How does a small protein grip a surface that is oily in one place and charged or polar right beside it? Our target, an ECF-subfamily RNA polymerase sigma-70 factor from Filimonas lacunae, poses that problem with a mostly helical site where aromatic rings mingle with arginines and serines. We approach it with a 69-residue minibinder that presents two helices. Everything we conclude about binding, structures and outcomes alike, comes from computation rather than measurement.

Here is the target: MFRMSQFCSIIGHFFYLAREKKLQVPGVPHEYKKIDLQLIAEGDERAFYEFYLQYTATLHTFLRRHSGLEGLEEDIIQETFIRVWLYRDRLPEIENVAGWIYRIASRVYSDHLQREIKRRQRKEGFGTALYDTEQTDSTERTHLQQLTLQLHRAVDSLSEHQKKLYWLNREQQMKPAAIAAHLNMPVGTVKNQLSAALREIREHMMDAGFSSL

And here is the starting binder: MSSSSSSKKRKLRAIDDNFDRRLDKVFAAYDEFMDSGDGSNSAEVREEYDEALHKLFDERIDAIIKANQ

This is the structural model for those sequences.
């Protein structure tokens, strides 16, 4: 289970700042704290929350302009950052993080769009717009709930060794170095095996129809 | 109709590849401009790149809808 309820405004990239304000701020010091992508890769949820805050306002504004799925902006943002979190081990290697996030958000949006198209084809009633969310079946899970459920299933499908490493990292909040000491393993081996577990989770999610990129 | 399904998969992949290439170009051009400029008109330039991003997104959506016809 991933929580995204914490809120803190941190401005660490000029691209993000200029987009949000649309104003020049004369004499603003360059005292931005660089978000440590390596900490996120190691499972640091506080670092990830700060990363989320840096991009969420920009994405919200971006998605609002594309109102074909009005009312789903928050769900799409949350699903986007769940996917970013699933790829956290790759974050330090991403050259253009903003572009990468937009790519993921576009694909999450497309997943919702294709589901809506299929839903309307199944009903044979095309009097409703593609972005009509008022006809949601009250007994069906939302797309975000389905994503979360599938994530739990993916974790359950890991080998017992992979599950142990994953849950030490997630449930006990142990960084790779602490896990390595706990299990008497090299840190590099722990990092590689956690990354392999994440890759297996991502593959399971893709096989279940959840696009990752 | 496996031929139709296979054709749809190829179309969707091509749409994604085209979007990825164009998105990378937009961000590369933006980064180059910000590196070379003094920022005197950066708000207007940022809005132009923002509009380019929205256009790319709209074109991708339209292509996906067309591919599902």
């Amino acid at each position: 289970m991933f929580r995204m309820s914490q809120f803190c405004s941190i401005i660490g990239h000029f691209f993000y700042l200029a987009r949000e304000k649309k104003l020049q701020v004369p004499g603003v010091p360059h005292e931005y704290k660089k978000i440590d992508l390596q900490l996120i890769a190691e499972g640091d949820e506080r670092a990830f929350y700060e990363f989320y805050l840096q991009y969420t306002a920009t994405l919200h504004t971006f998605l609002r302009r594309h109102s074909g799925l009005e009312g789903l902006e928050e769900d799409i943002i949350q699903e986007t950052f769940i996917r970013v979190w699933l790829y956290r081990d790759r974050l330090p290697e991403i050259e253009n993080v903003a572009g990468w996030i937009y790519r993921i958000a576009s694909r999450v949006y497309s997943d919702h769009l294709q589901r809506e198209i299929k839903r309307r084809q199944r009903k044979e009633g095309f009097g409703t717009a593609l972005y009509d969310t008022e006809q949601t079946d009250s007994t069906e899970r939302t797309h975000l709930q389905q994503l979360t459920l599938q994530l739990h299933r993916a974790v359950d499908s890991l080998s017992e060794h992979q599950k142990k490493l994953y849950w030490l990292n997630r449930e006990q909040q142990m960084k790779p170095a602490a896990i390595a000491a706990h299990l008497n393993m090299p840190v590099g081996t722990v990092k590689n095996q956690l990354s392999a577990a994440l890759r297996e989770i991502r593959e399971h999610m893709m096989d279940a129809g959840f696009s990752s990129l | 109709m496996s031929s139709s399904s296979s054709s749809k998969k190829r179309k969707l992949r091509a749409i994604d590849d085209n979007f990825d290439r164009r998105l990378d170009k937009v961000f590369a051009a933006y980064d180059e401009f910000m590196d070379s400029g003094d920022g005197s008109n950066s708000a207007e330039v940022r809005e132009e790149y923002d509009e380019a991003l929205h256009k790319l997104f709209d074109e991708r959506i339209d292509a996906i809808i067309k591919a599902n016809q």

Each trial changes the parent, meaning the best design so far. We begin with Asp20→Glu in the binder's first helix, where the aspartate forms salt bridges with the target's Arg103 and Arg107. Taken alone, this variant is predicted to bind less tightly than the parent. No reliable pose emerges, so we cannot inspect its contacts. The charge is preserved, which suggests that the extra methylene puts it in an awkward place.

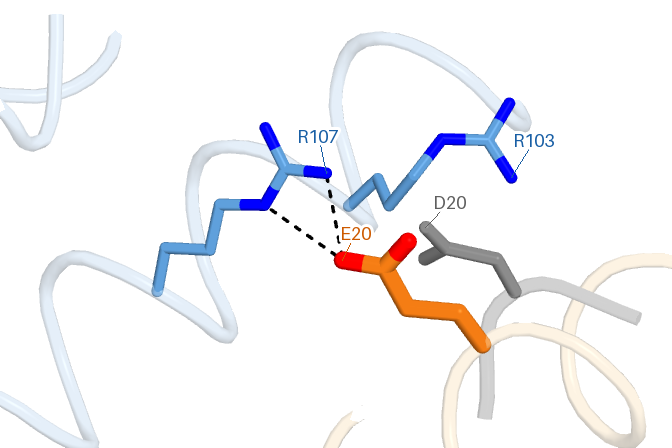
Asp20→Glu beside the target's Arg103 and Arg107, with the old side chain gray, the new one orange and target residues blue. The close-ups each come from a single predicted structure, whose polar contacts are dashed; some don't hold up in repeat predictions, and the text doesn't count them.

Asp20→Ser replaces that same partner of the two arginines with a small, neutral residue. Relative to the parent, the modelled interaction is weaker, and the pose is again uncertain. Serine cannot form a salt bridge, so the position seems to need both negative charge and short reach. Asp20 stays.

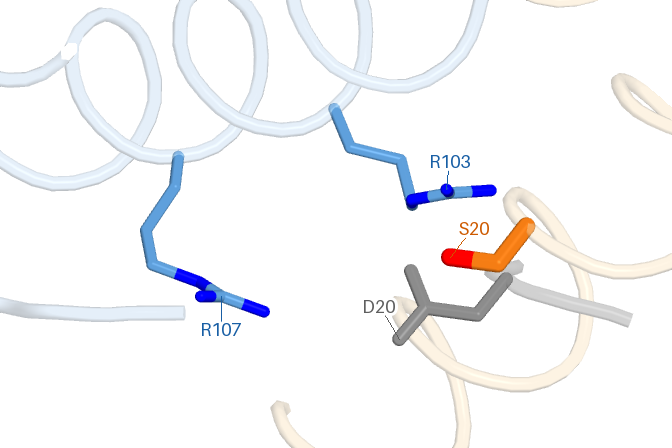
Asp20→Ser with the target's Arg103 and Arg107.

On the second helix, Asp58→Gln alters a residue that hydrogen-bonds to the target's His66. The change leaves us with a stronger predicted binder. Glutamine keeps that hydrogen bond, so the contacts alone do not explain the gain, though a longer, neutral side chain may meet the histidine more comfortably. This becomes the parent.

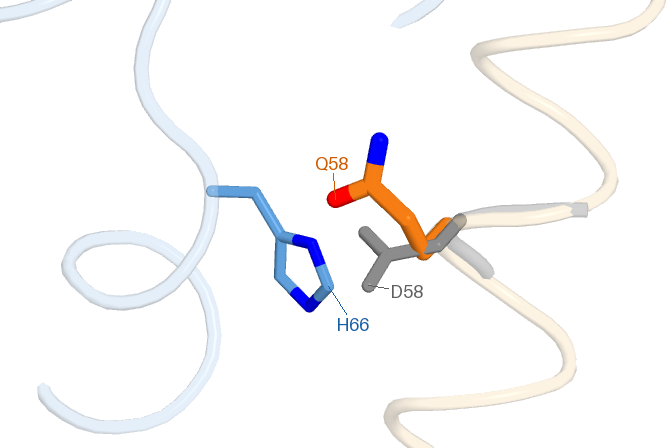
Asp58→Gln with the target's His66.

Asn68→Leu lies near the binder's C-terminus, where asparagine rests against the target's Ile117 and makes a hydrogen bond, involving backbone, with Gln121. The variant's computed binding falls far below the parent's, and it cannot be placed with confidence. Leucine looks a natural neighbor for isoleucine, but this helix end may need a polar residue.

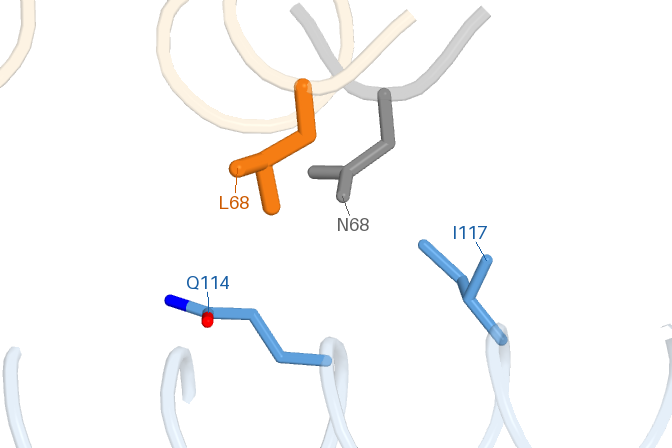
Asn68→Leu with the target's Gln114 and Ile117.

Phe57→Leu takes us to the middle of the interface, where the ring lies against the target's Phe62, His66, Ser106 and Tyr109. The substitution sharply reduces predicted affinity, leaving no dependable pose. In this parent, the smaller side chain perhaps fails to make up for the lost aromatic packing.

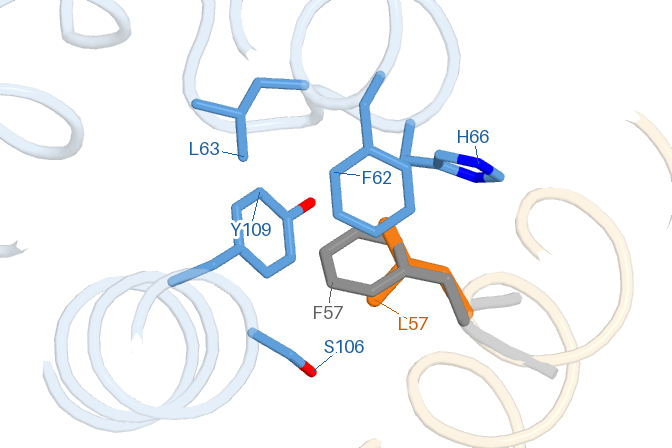
Phe57→Leu among the target's Phe62, Leu63, His66, Ser106 and Tyr109.

Next comes His54→Ala. The histidine touches the target's Phe62, Arg65 and His66, and hydrogen-bonds to the latter two. On its own, this variant may well bind far less tightly than the parent, and its predicted placement is unreliable. A methyl group offers no hydrogen bonds, which probably leaves this target loop without a needed polar partner.

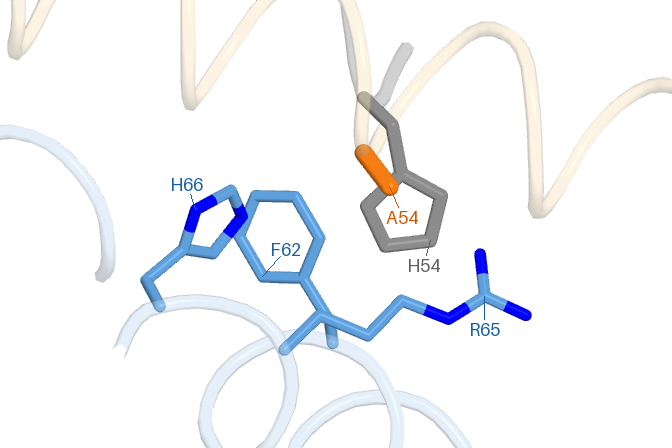
His54→Ala with the target's Phe62, Arg65 and His66.

Phe57→Ala returns us to the ring that meets the target's Phe62, His66, Ser106 and Tyr109. Compared with the parent, the computed interaction is much weaker, with no convincing pose. Removing nearly the whole side chain presumably leaves a hollow in the center of the interface.

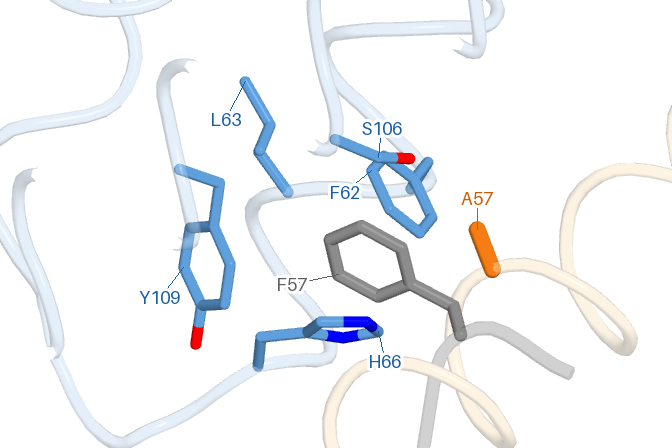
Phe57→Ala among the target's Phe62, Leu63, His66, Ser106 and Tyr109.

With Arg60→Ala, we change a residue that hydrogen-bonds to the target's Ser106 and Ser110. This leaves a far weaker binder in the prediction, without a settled position on the target. Alanine can neither reach the serine hydroxyls nor donate to them from its side chain, which likely accounts for the loss.

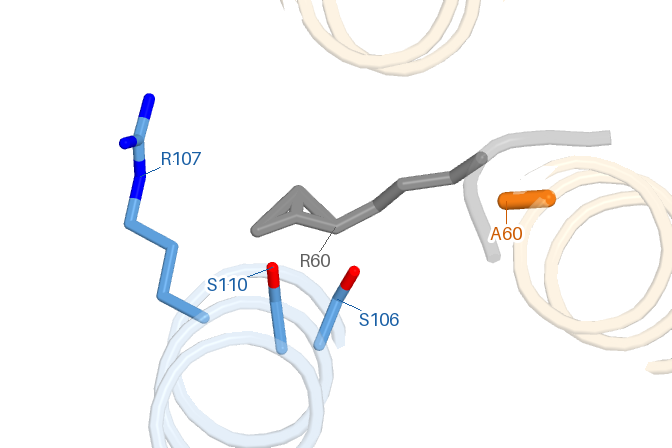
Arg60→Ala with the target's Ser106, Arg107 and Ser110.

Back on the first helix, Asp24→Glu lengthens an acid that forms a salt bridge with the target's Arg103. Its modelled binding underperforms the parent's by a wide margin, and the pose is doubtful. As at binder position 20, the geometry of the charge appears to matter as well as its sign.

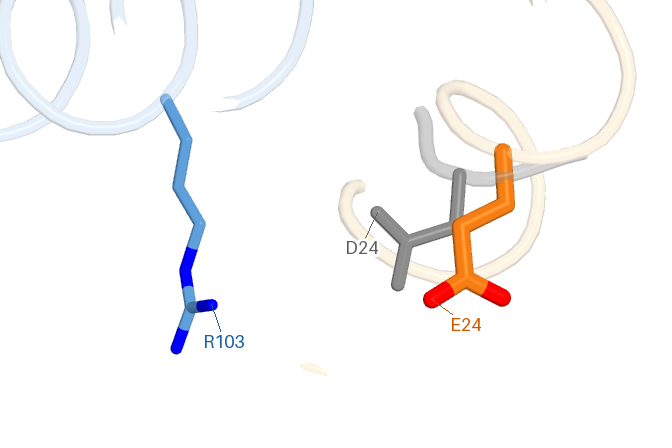
Asp24→Glu with the target's Arg103.

Leu12→Ser concerns a residue that only grazes the target's Gln114. The substitution lowers predicted affinity. Serine finds no consistent partner, and the binder's Asp31 loses a hydrogen bond to the target's Asn96, although binder residues Leu23 and Gln58 gain packing against Gly99 and His66, respectively. So light a contact hardly explains the result; leucine may also help by stabilizing its helix. The parent still carries only Asp58→Gln.

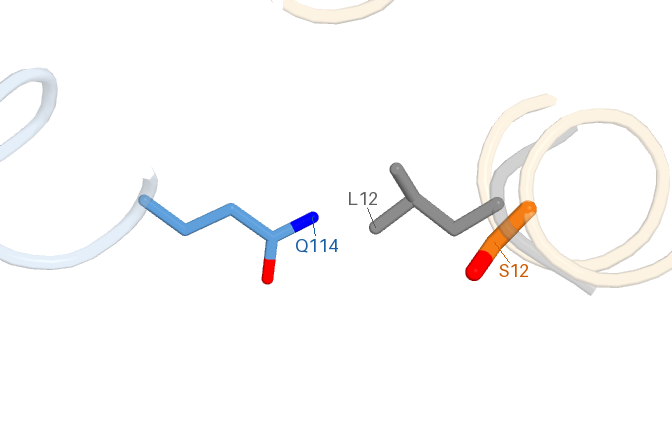
Leu12→Ser with the target's Gln114.

Now consider Arg60→Lys, at the arginine that lies against the target's Ser106 and hydrogen-bonds to both it and Ser110. By itself, this variant may well bind more tightly than the parent, according to the prediction. Lysine retains only the bond to Ser106, so additional hydrogen bonding is not the explanation. Its slimmer tip may fit more easily while still serving as a donor. We carry Lys60 forward alongside Gln58.

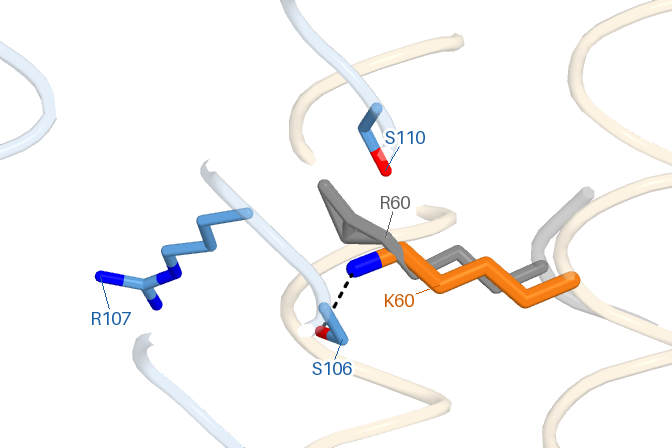
Arg60→Lys with the target's Ser106, Arg107 and Ser110.

On this parent we try Phe57→Leu again, with the ring now contacting the target's Phe62, Leu63, His66, Ser106 and Tyr109. Relative to the parent, the predicted interaction is stronger. Leucine keeps all those neighbors except Tyr109, and other contacts shift. The binder's Phe19 gains Phe62, its Ile61 gains Leu113, and its Lys60 picks up the hydrogen bond to Ser110. Meanwhile, the salt bridges from binder Asp20 to Arg103 and from binder Glu51 to Arg65 disappear, as does the packing of binder His54 against Arg65.

Notice that this very change was strongly disfavored beside Arg60, and the two parents differ only at that position. Lysine and leucine together may let the helix settle in a way that arginine prevents. Leu57 joins the parent.

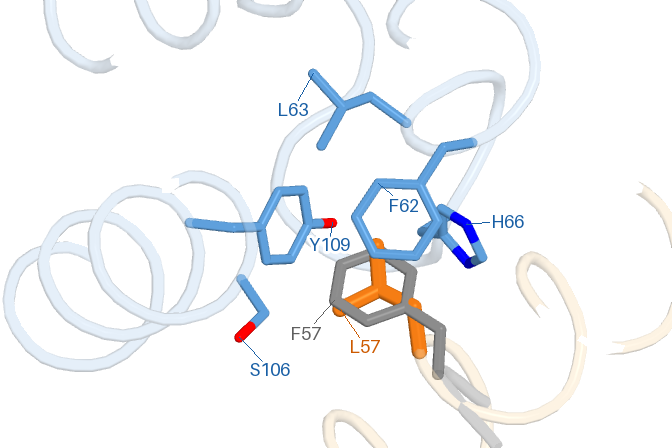
Phe57→Leu among the target's Phe62, Leu63, His66, Ser106 and Tyr109.

His54→Asn changes a histidine that now sits against the target's Arg64 and His66, hydrogen-bonding to the latter. We are left with a binder predicted to be about equally good. Asparagine keeps the His66 bond and adds bonds to the target's backbone at Thr61, Phe62 and Arg64. Elsewhere, binder Asp50 meets Thr61 and binder Leu57 reaches Tyr109. Together with the earlier alanine result, this suggests that hydrogen bonding matters more here than the ring does. With no clear gain, His54 stays.

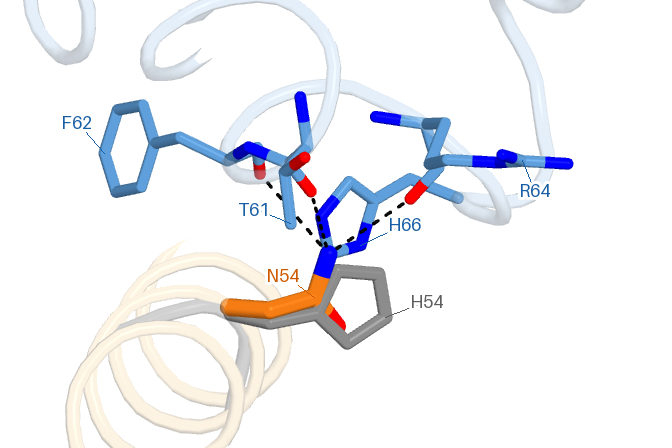
His54→Asn with the target's Thr61, Phe62, Arg64 and His66.

Phe19→Arg replaces a first-helix ring that contacts the target's Phe62 and Ser106. The variant's expected binding trails the parent's badly, and no trustworthy pose is found. The likely cost is exchanging hydrophobic packing for a charge that is hard to bury, near the target's own positive Arg103.

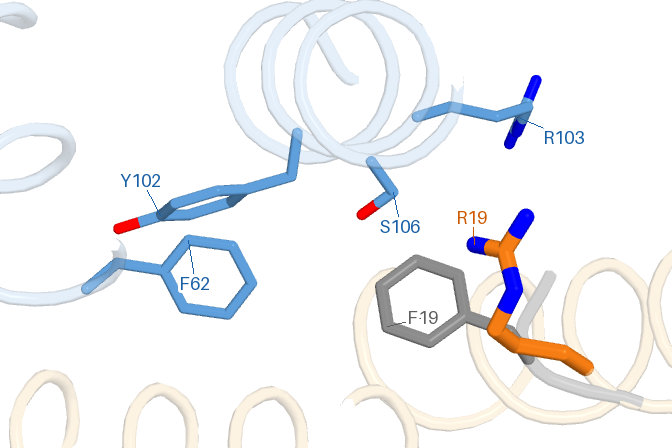
Phe19→Arg with the target's Phe62, Tyr102, Arg103 and Ser106.

Further along that helix, Phe27→Ile alters a ring lying over the target's Asn96, Ala98, Gly99 and Tyr102. The substitution is roughly neutral for predicted affinity. Isoleucine only brushes those residues, while binder Asp50 gains a contact with the target's Thr61. Close aromatic packing seems dispensable here, or its loss is offset elsewhere. The parent keeps Phe27.

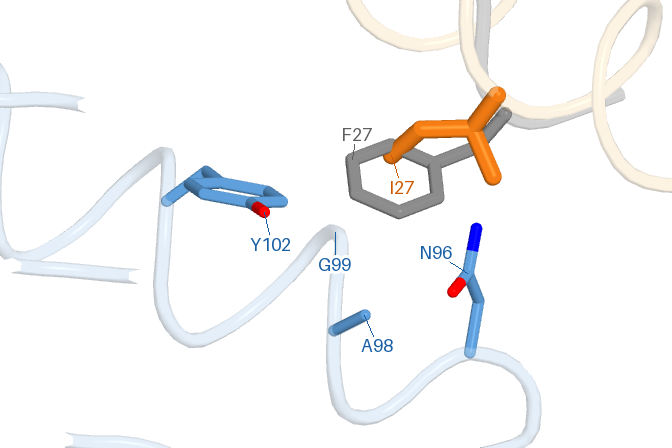
Phe27→Ile with the target's Asn96, Ala98, Gly99 and Tyr102.

Lys60→Phe changes the residue that hydrogen-bonds to the target's Ser106 and Ser110. Taken alone, this variant is expected to bind much less tightly than the parent, and its placement is unresolved. Phenylalanine supplies bulk without a donor, so, like alanine, it probably leaves the serines unsatisfied.

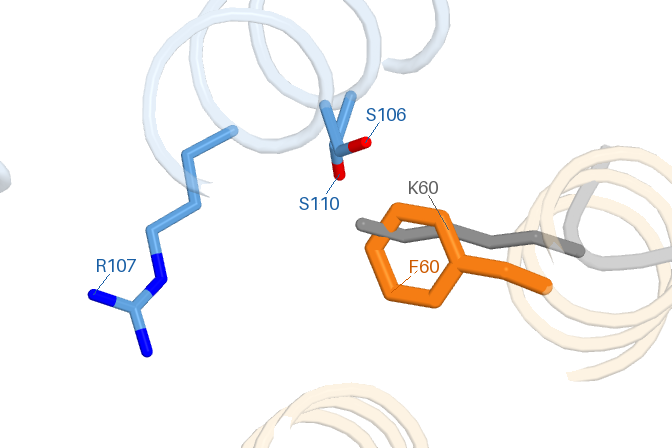
Lys60→Phe with the target's Ser106, Arg107 and Ser110.

The best design overall therefore carries Phe57→Leu/Asp58→Gln/Arg60→Lys. It has a confidently modelled interface and is predicted to bind far better than the starting binder.

Here is its sequence: MSSSSSSKKRKLRAIDDNFDRRLDKVFAAYDEFMDSGDGSNSAEVREEYDEALHKLLQEKIDAIIKANQ

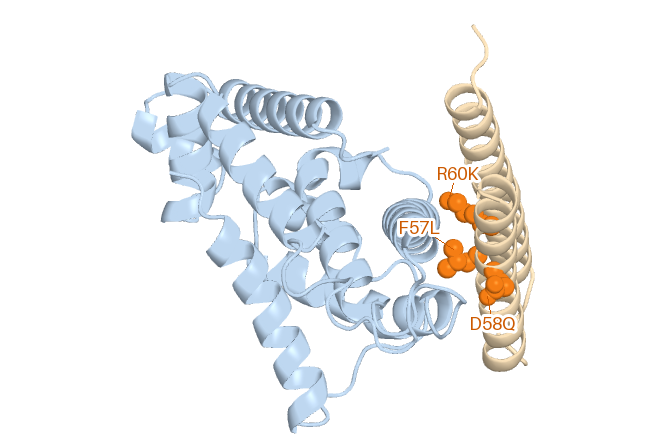
The whole final complex, with the target pale blue, the binder pale orange and the side chains that differ from the start as orange spheres.

So what does this target want? The predictions favor a hydrophobic center, with the binder's Phe19 and Leu57 against the target's Phe62 and Ser106, though leucine is preferred only with lysine at binder position 60. Binder residues Leu23, Leu53, Ile61 and Ile64 extend that packing but were never varied, and position 27 accepts phenylalanine or isoleucine.

Around the center, the predictions favor well-matched polar partners: short aspartates at binder positions 20 and 24 for the target's Arg107 and Arg103, histidine or asparagine at 54 and glutamine at 58 for the His66 loop, and lysine at 60 for Ser106 and Ser110. Toward the edge, they favor keeping the binder's Leu12 and Asn68. They argue against lengthening either aspartate, removing the charge at 20, putting arginine at 19, trimming 54, 57 or 60 to alanine, and placing phenylalanine at 60. They also show that a side chain disfavored in one parent can be favored once its neighbor changes.